# Fitting an antibody to a DUF1731 protein, swap by swap

The surface this antibody covers is mostly loops, flanked by helices, with aromatic side chains set among charged and polar ones. It belongs to a DUF1731 domain-containing protein from a Bacteroidales bacterium. The binder is an Fv, made of a heavy variable domain (VH) and a light one (VL).

Target sequence: MIIHLAGSNLGDGSWTRIKKQKIVESRVRTLALRTAFVISKESEAFGKMVLPTRFGLGAALGSGKQYLNWIHIEDLCQLYLKAVEDGSMQGVYNAVAPEFVTNAGFMKILAKEMKRPFFMLPIPAFLLQLFMGQAADMILYGSRISSQKVIDAGYEFSCPALKETIEATLLEMKEK

Starting design: VH: EVQLVQSGAEVKKPGASVKVSCKASGYTFTSYYTYWVRQAPGQGLEWIGEIHPYADDDNFNEKFKSRATLTVDTSTSTAYLELSSLRSEDTAVYYCARLGEEDYWGQGTLVTVSS VL: DIQMTQSPSSLSASVGDRVTITCKASQNIDDQLAWFQQKPGKAPKGLIRSATSLQSGVPSRFSGSGSGTDFTLTISSLQPEDFATYYCQQWYSQTITFGQGTKVEIK

Folding the sequences together gives this model.
């Protein structure tokens, strides 16, 4: 995901005598936020994890040893706001929470927070690719993605811990 | 303040097992993987594995997978490494760590395997 | 497993010198590289994560650079407390691997 921020700096001077010069193009600040898996009550992908888990069929996706990088929707929104407001931010940033977890770890925490058993047989990568196409790649492959660059830019996470983030999001989903 | 305090040095015979403890304080133990790394005398660092205390999710270096067991006791915020079928080449300092945006290490536990 | 190769294996330097240590990965690891300092008889200490990000309390004379396969740790003005062994570490893959270490000795 890429965020473009643009600013304008217009030259000044007398237009009658010498200013047939074209207005200088404004400097463009380029910033990209690489967005992790978003946890929110509105997220279709999160809901697709919650539904089978509710029935005791939550399982690791693929090998389960790949990392699932995640972020709560509130932190994602606040990082967008920070990116707009903080003119010193430039280049590529990772919109990920600081807690690292494997896919299996994520799904185990989800099952535990929903008070449901975790199904021991993982969903084969082949089946995910068959039913989800290229979208399966977001789940099947992952390494530990650092949030340090946004932290170094001064960002403080509202939802840094996975257990509490899942707990709060599940509570919000019940209100519907 | 984040601290990881490990159990004391151990001397073992080949074929035995050792269990090293790592007591965490100063942070929410259940929210972070605890990593295990060893260092043989005069040698570099070698990753053994990691465990997430809340999920009880563990991952291992293939080299150790058949002999290493990682467990936690969340009531005492303590992680454990058990290594079985010890050999002389298992003589090392064993470290627990919380690795991430900030890194914190235990003081190390010397395990000596000799006849 | 991703192999991490450090150069040099040791070096001698004086206080005030600029020191450069390199680390090469056997495959692309993006920016998923850390640097650790270890003094004899002590646990490792994290210096840098994500190739360039200084950890809290680490002096600004330490810096990291690189991405992909080639990474560099630089100490701009070596201090007496910087004589130690330095390790790079990748965690791009599920496995964690370390470089073999670079010993920085007093000249």
């Amino acid at each position: 995901m890429i965020i473009h921020l643009a600013g304008s700096n217009l030259g000044d001077g007398s237009w009658t005598r010498i200013k047939k010069q074209k207005i200088v193009e404004s400097r463009v600040r380029t910033l990209a936020l690489r967005t992790a898996f978003v946890i929110s009550k509105e997220s279709e992908a999160f809901g697709k994890m919650v539904l089978p888990t509710r029935f005791g069929l939550g399982a690791a996706l693929g090998s389960g040893k790949q990392y699932l990088n995640w972020i709560h929707i509130e932190d994602l929104c606040q990082l967008y706001l920070k990116a707009v407001e903080d003119g010193s931010m430039q280049g590529v940033y990772n919109a990920v929470a600081p807690e690292f977890v494997t896919n299996a770890g994520f799904m185990k925490i989800l099952a535990k927070e929903m008070k449901r058993p975790f199904f021991m047989l993982p969903i084969p990568a082949f089946l995910l690719q068959l039913f989800m196409g290229q979208a399966a790649d977001m789940i099947l492959y992952g390494s530990r993605i650092s949030s340090q660059k946004v932290i170094d830019a001064g960002y403080e996470f509202s939802c840094p811990a996975l257990k509490e983030t899942i707990e709060a999001t599940l509570l919000e989903m019940k209100e519907k | 303040e984040v601290q990881l305090v490990q159990s004391g040095a151990e001397v073992k015979k080949p074929g035995a097992s050792v269990k090293v403890s790592c007591k965490a304080s100063g942070y929410t133990f259940t929210s972070y993987y605890t990593y295990w790394v060893r260092q043989a005398p005069g040698q570099g660092l070698e990753w053994i594995g990691e465990i997430h205390p809340y999920a009880d999710d563990d991952n291992f270096n293939e080299k150790f997978k058949s002999r290493a067991t990682l467990t936690v006791d969340t009531s005492t915020s303590t992680a454990y490494l058990e290594l079985s079928s010890l050999r002389s080449e298992d003589t090392a300092v064993y470290y627990c760590a919380r690795l991430g945006e900030e890194d914190y290490w235990g003081q190390g536990t010397l395990v000596t395997v000799s006849s | 497993d991703i192999q991490m190769t450090q150069s040099p294996s040791s070096l001698s330097a004086s206080v005030g010198d600029r020191v450069t240590i390199t680390c090469k990965a056997s495959q692309n690891i993006d920016d998923q590289l850390a640097w650790f300092q270890q003094k004899p008889g002590k646990a490792p200490k994290g210096l840098i994560r994500s190739a360039t990000s200084l950890q809290s309390g680490v002096p600004s004379r330490f810096s990291g650079s690189g991405s992909g396969t080639d990474f560099t740790l630089t100490i701009s003005s070596l201090q007496p407390e910087d004589f130690a062994t330095y390790y790079c570490q990748q965690w791009y893959s599920q496995t964690i691997t370390f470089g073999q270490g670079t010993k920085v000795e007093i000249k």

Every structure and binding change described here is a computational prediction, not an experimental observation. Residues are numbered sequentially along each chain rather than by an antibody scheme, and binder positions are marked VH or VL.

In the starting model, CDR-H2 lies along the target helix that carries Gly105, Lys108, Ile109 and Lys112. CDR-H1 sits by target Phe100, while CDR-H3 and the VL loops cover the target from Arg144 to Gln148. Each design is made from, and compared with, the current lead: the best design so far, initially the starting one.

## 1. VH Asp57→His

Swapping VH Asp57 for histidine is predicted to be severely damaging. This CDR-H2 aspartate forms a salt bridge with target Lys108, hydrogen-bonds to Thr102 and rests against Gly105. The histidine design yields no reliable bound structure, so its contacts are unknown. A bulkier ring without the negative charge is probably a poor partner for the lysine. The aspartate stays.

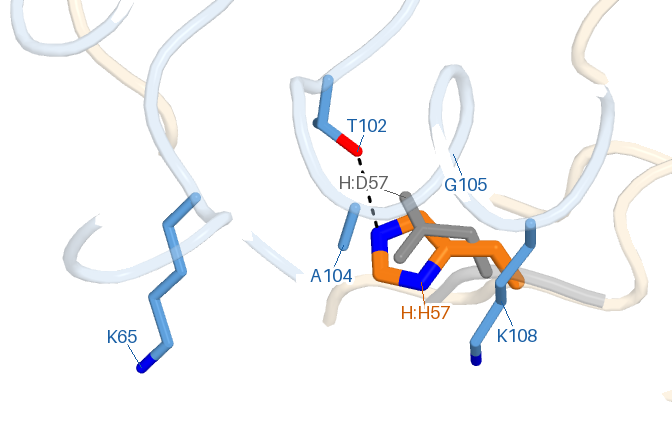
VH Asp57→His near target Thr102, Gly105 and Lys108, with the old side chain in gray, the new one in orange and target residues in blue. Here and below, any dashes link polar atoms that lie close in one sampled model; the text counts only contacts that most of the models share.

## 2. VL Gln32→Trp

With tryptophan replacing VL Gln32, the design underperforms in silico by a wide margin. The glutamine reaches from CDR-L1 to hydrogen-bond with the backbone of target Arg144. After the swap, the antibody cannot be placed with confidence. A large, rigid indole may not fit where a slender amide approaches the target's main chain.

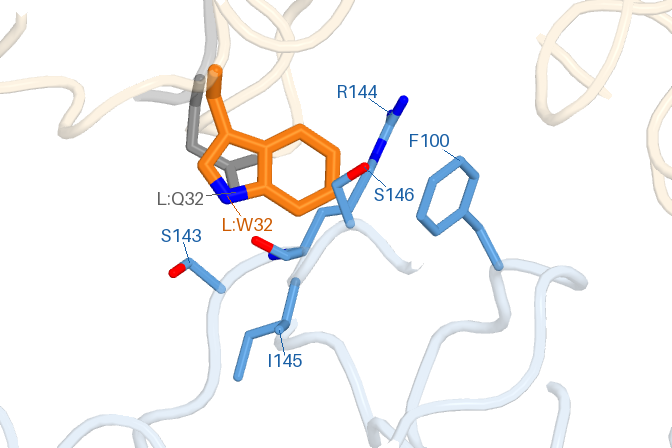
VL Gln32→Trp beside target Phe100 and the stretch from Ser143 to Ser146.

## 3. VH Tyr54→His

Histidine at VH position 54 is predicted to be highly damaging. The original tyrosine, in CDR-H2, lies against target Ile109, Lys112 and Lys163. It also hydrogen-bonds to Glu113 and, through its backbone, to Lys112. No dependable complex emerges with histidine, whose smaller, more polar ring is likely a weaker match for the isoleucine and the lysines' hydrocarbon stems.

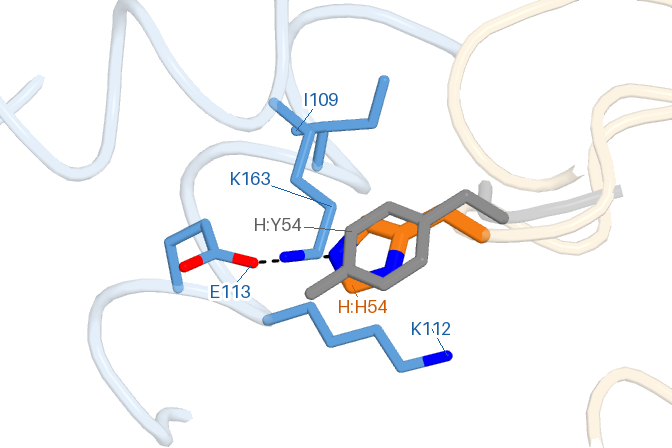
VH Tyr54→His among target Ile109, Lys112, Glu113 and Lys163.

## 4. VL Ile96→Tyr

The design carrying VL Ile96→Tyr greatly underperforms the current lead in silico. Isoleucine at this CDR-L3 position simply touches target Arg144. Tyrosine packs against and hydrogen-bonds to both Arg144 and target Tyr67, and VL Gln32 picks up a contact with target Ser143. These added contacts do not explain the result, and they show that a busier interface need not be a better one.

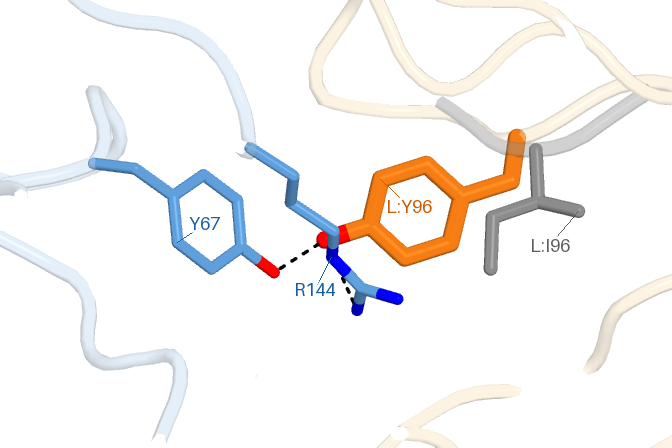
VL Ile96→Tyr with target Tyr67 and Arg144.

## 5. VH Tyr54→Gln

Changing VH Tyr54 to glutamine is predicted to be very damaging. The position of the antibody becomes uncertain, leaving only the old contacts to reason from. Glutamine could in principle hydrogen-bond to target Glu113, but it has no broad nonpolar face to lay against Ile109 and the lysines. As with histidine, lost packing is a plausible cause.

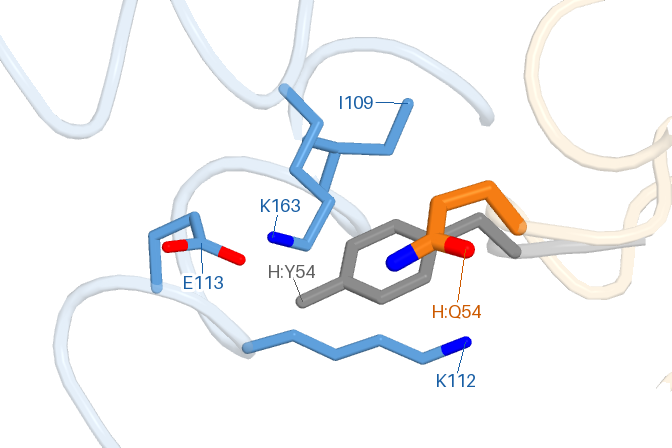
VH Tyr54→Gln facing target Ile109, Lys112, Glu113 and Lys163.

## 6. VL Ser50→Leu, Trp91→Leu and Ser93→Asp

Together, VL Ser50→Leu, Trp91→Leu and Ser93→Asp underperform heavily in silico. In the current lead, VL Ser50 in CDR-L2 hydrogen-bonds to target Ser146. In CDR-L3, VL Trp91 leans on target Phe100 and Arg144, and the backbones of VL Trp91 and Ser93 hydrogen-bond to that arginine.

The new design has no trustworthy bound model. It loses a hydroxyl at the first site and an aromatic ring at the second, and gains a charge at the third, so no single swap can be blamed.

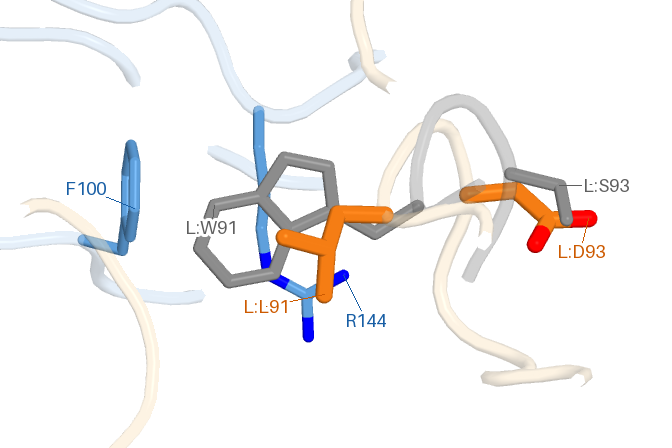
VL Trp91→Leu and Ser93→Asp next to target Phe100 and Arg144.

## 7. VH Asp57→Asn

Asparagine in place of VH Asp57 is predicted to be strongly damaging. It keeps nearly the same shape and can still form hydrogen bonds, but it cannot make a salt bridge with target Lys108. Although there is no reliable structure to inspect, this result and the histidine swap both suggest that the negative charge matters.

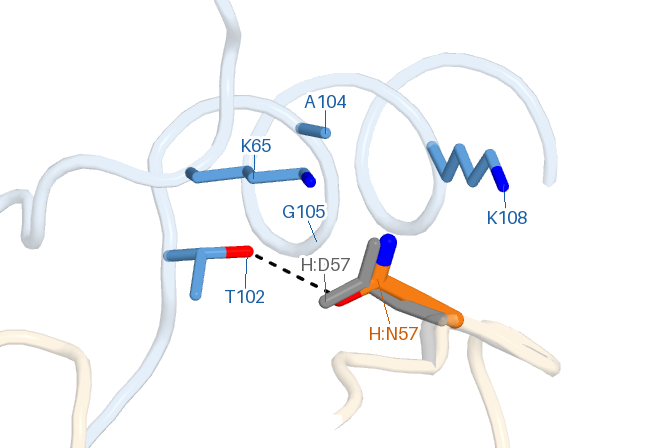
VH Asp57→Asn alongside target Thr102, Gly105 and Lys108.

## 8. VL Ile96→Pro

Putting proline at VL position 96 makes the design underperform sharply in silico. Whether the contact with target Arg144 survives is unclear, because the complex is too uncertain. Proline restricts the backbone and may distort CDR-L3. Taken with the tyrosine result, this hints that the site suits a medium-sized aliphatic residue with an ordinary backbone.

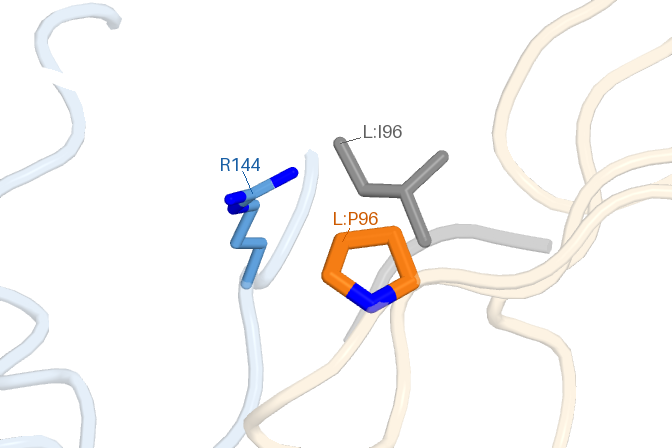
VL Ile96→Pro and target Arg144.

## 9. VL Trp91→Glu

The swap VL Trp91→Glu is predicted to be severely damaging. Glutamate might look like a natural partner for target Arg144, yet no convincing binding arrangement appears. The tryptophan offers a flat surface to both that arginine and target Phe100, and a small charged group probably cannot stand in for it.

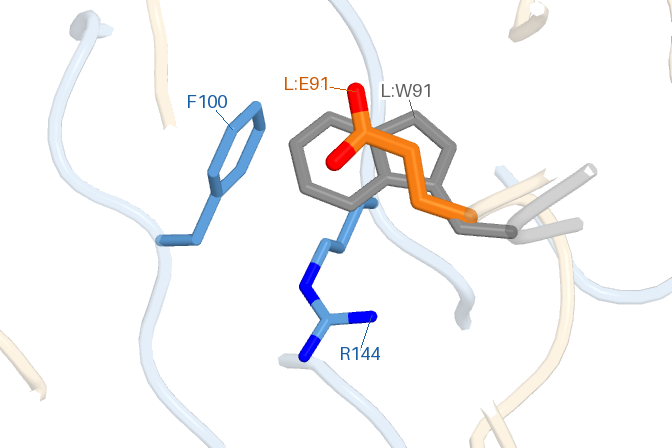
VL Trp91→Glu by target Phe100 and Arg144.

## 10. VH Asp56→Pro

Proline at VH position 56 underperforms in silico, and the gap is large. The original aspartate only grazes target Lys108, so direct contacts explain little, and the new complex cannot be modelled reliably. The effect may be indirect: proline could bend CDR-H2 and displace its closely engaged neighbors, VH Tyr54 and Asp57. The starting design remains the current lead.

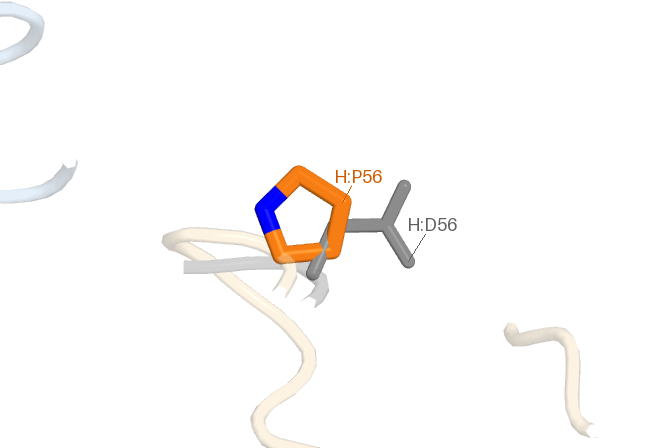
VH Asp56→Pro, with no target residue near enough to be drawn.

## 11. VH Tyr33→Gln

Replacing VH Tyr33 with glutamine is predicted to be highly advantageous. The CDR-H1 tyrosine lies against target Phe100 and Val101 and hydrogen-bonds to the side chain and backbone of Thr102. Glutamine takes a different partner, touching and hydrogen-bonding to target Tyr67. The slimmer, flexible amide may let the surfaces settle together more comfortably, though the contacts alone do not account for so large a gain. This design becomes the current lead.

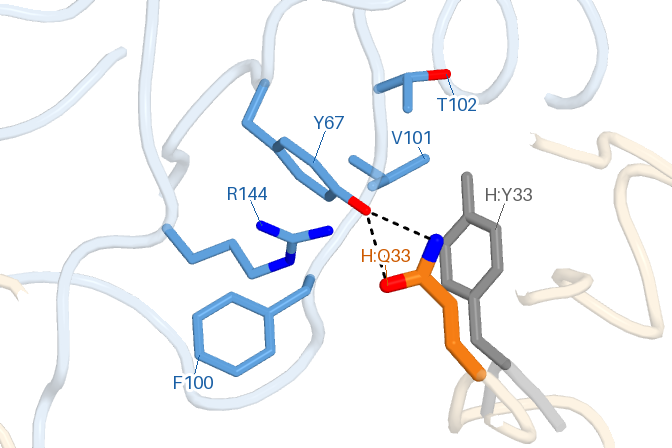
VH Tyr33→Gln amid target Tyr67, Phe100, Val101 and Thr102.

## 12. VL Asp31→Tyr

Adding VL Asp31→Tyr gives a design that badly underperforms the current lead in silico. The CDR-L1 aspartate has no lasting contact with the target, whereas tyrosine hydrogen-bonds to target Asn94 and touches Ser146 and Lys149. VL Ser50, Ser53 and Trp91 gain contacts too, but VH Gln33 loses its hydrogen bond to target Tyr67. Perhaps the new grip on the VL side shifts the antibody at the expense of VH. The swap is dropped.

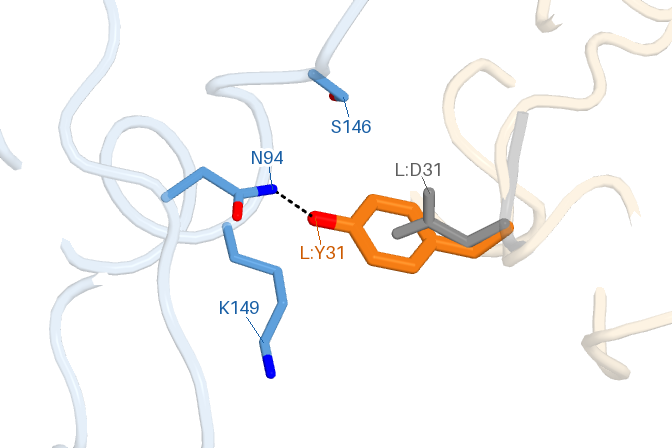
VL Asp31→Tyr near target Asn94, Ser146 and Lys149, with the old binder laid onto the new pose.

## 13. VL Trp91→Phe

With phenylalanine at VL position 91, the design outperforms the current lead in silico. The smaller ring still meets target Phe100 and Arg144, although its backbone hydrogen bond to the arginine is absent in this model. Elsewhere, VL Asp30 gains a salt bridge with target Arg34, VL Gln32 settles against target Arg144, and VH Asp57 against target Lys108. Phenylalanine seems to preserve the aromatic packing while allowing a closer fit. It is carried forward with VH Gln33.

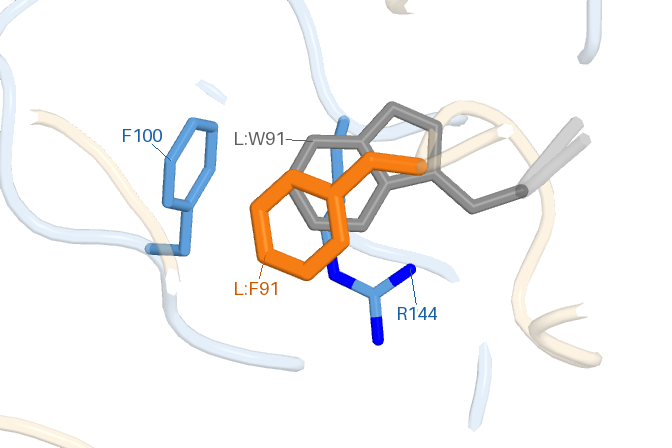
VL Trp91→Phe with target Phe100 and Arg144.

## 14. VH Glu101→Tyr, VL Ile29→Val and VL Gln32→Glu

The combination of VH Glu101→Tyr, VL Ile29→Val and VL Gln32→Glu is predicted to be advantageous. In the current lead, VH Glu101 of CDR-H3 touches only target Pro98. Tyrosine spreads across Pro98, Phe100, Ser146, Ser147, Gln148 and Ile151, and hydrogen-bonds to the backbone and side chain of Ser147. A ring tipped with a hydroxyl plausibly suits this partly nonpolar, partly polar patch.

VL Gln32 touches target Arg144 and Ser146 and bonds to the arginine's backbone. Glutamate instead lies against Ile145 and Ser146, hydrogen-bonding to the serine's backbone and side chain. VL position 29 makes no persistent contact before or after.

Meanwhile, VH Gln33 gains packing against target Tyr67 and Phe100, and VH Tyr35 gains a hydrogen bond to target Arg144. The benefit cannot be assigned to any one swap, and all three join the current lead.

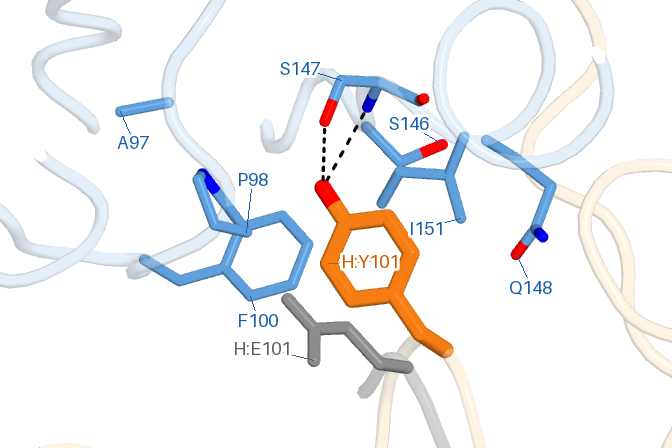
VH Glu101→Tyr among target Pro98, Phe100, Ser146, Ser147, Gln148 and Ile151.

## 15. VH Tyr54→Phe

Phenylalanine at VH position 54 is predicted to be tolerated, leaving the design about level with the current lead. It keeps the packing against target Ile109, Lys112 and Lys163 and the backbone hydrogen bond to Lys112, losing only the bond to Glu113. Set beside the histidine and glutamine results, this suggests that the six-membered ring matters much more than the hydroxyl. With no clear gain, tyrosine stays.

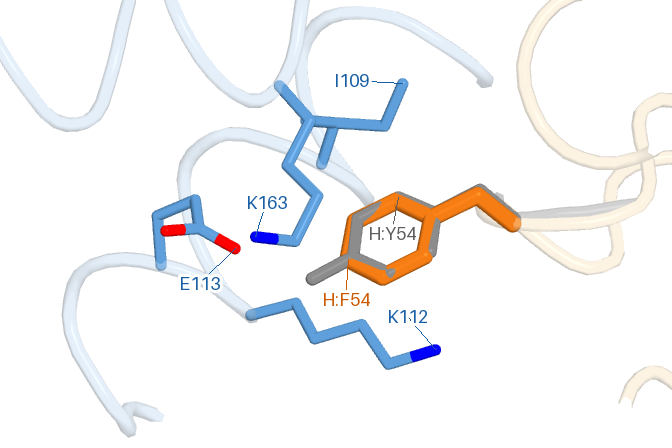
VH Tyr54→Phe beside target Ile109, Lys112, Glu113 and Lys163.

## 16. VH Glu50→Trp

Exchanging VH Glu50 for tryptophan is predicted to be very damaging. This CDR-H2 glutamate forms a salt bridge with target Arg144 and a hydrogen bond with Tyr67, while tryptophan only touches Thr102. VH Gln33 also loses its hold on target Tyr67, and VH Tyr35 its bond to Arg144. New interactions link VH Asp56 to target Lys108 and Lys112, and VL Glu32 to target Arg144, but they apparently cannot make up for the disrupted polar network. The glutamate is kept.

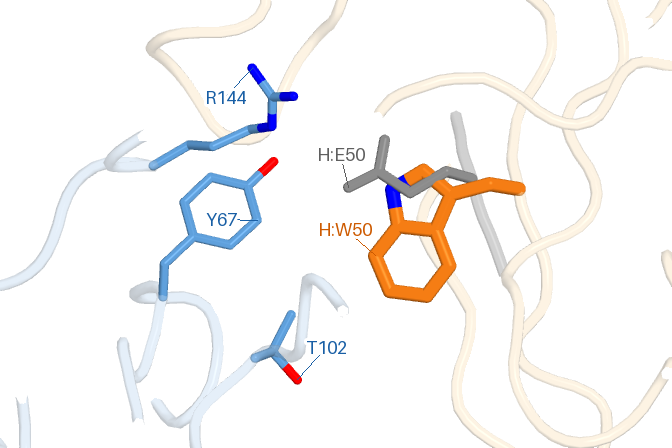
VH Glu50→Trp near target Tyr67, Thr102 and Arg144.

## The final design

Design 14 is the best overall and far outperforms the start in silico, with a confidently modelled interface. It carries VH Tyr33→Gln and Glu101→Tyr, plus VL Ile29→Val, Gln32→Glu and Trp91→Phe.

Final sequence: VH: EVQLVQSGAEVKKPGASVKVSCKASGYTFTSYQTYWVRQAPGQGLEWIGEIHPYADDDNFNEKFKSRATLTVDTSTSTAYLELSSLRSEDTAVYYCARLGYEDYWGQGTLVTVSS VL: DIQMTQSPSSLSASVGDRVTITCKASQNVDDELAWFQQKPGKAPKGLIRSATSLQSGVPSRFSGSGSGTDFTLTISSLQPEDFATYYCQQFYSQTITFGQGTKVEIK

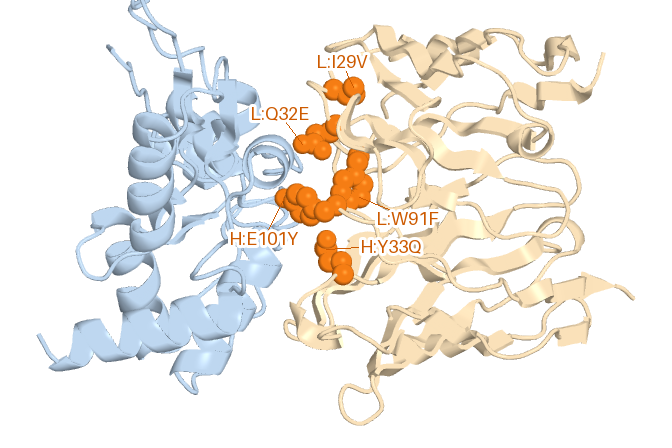
The whole final complex, with the target in pale blue, the binder in pale orange and the side chains that differ from the start as orange spheres.

## What this target wants from a binder

The predictions favor a polar network around target Tyr67 and Arg144, supplied by VH Gln33, Tyr35 and Glu50. Beside it, they prefer a compact aromatic ring at VL 91, against target Phe100 and Arg144, and isoleucine at VL 96.

Along the target helix, they favor a negative charge at VH 57 facing Lys108, and tyrosine or phenylalanine at VH 54 over Ile109 and the nearby lysines. Around target Ser146 and Ser147, VH Tyr101 and VL Glu32 are favored, though only as part of a set with VL Val29.

The models argue against neutral residues at VH 57, smaller polar ones at VH 54, glutamate at VL 91, and proline at VH 56 or VL 96. They also disfavor tryptophan at VH 50 or VL 32 and tyrosine at VL 31 or VL 96, even where the larger side chain adds contacts.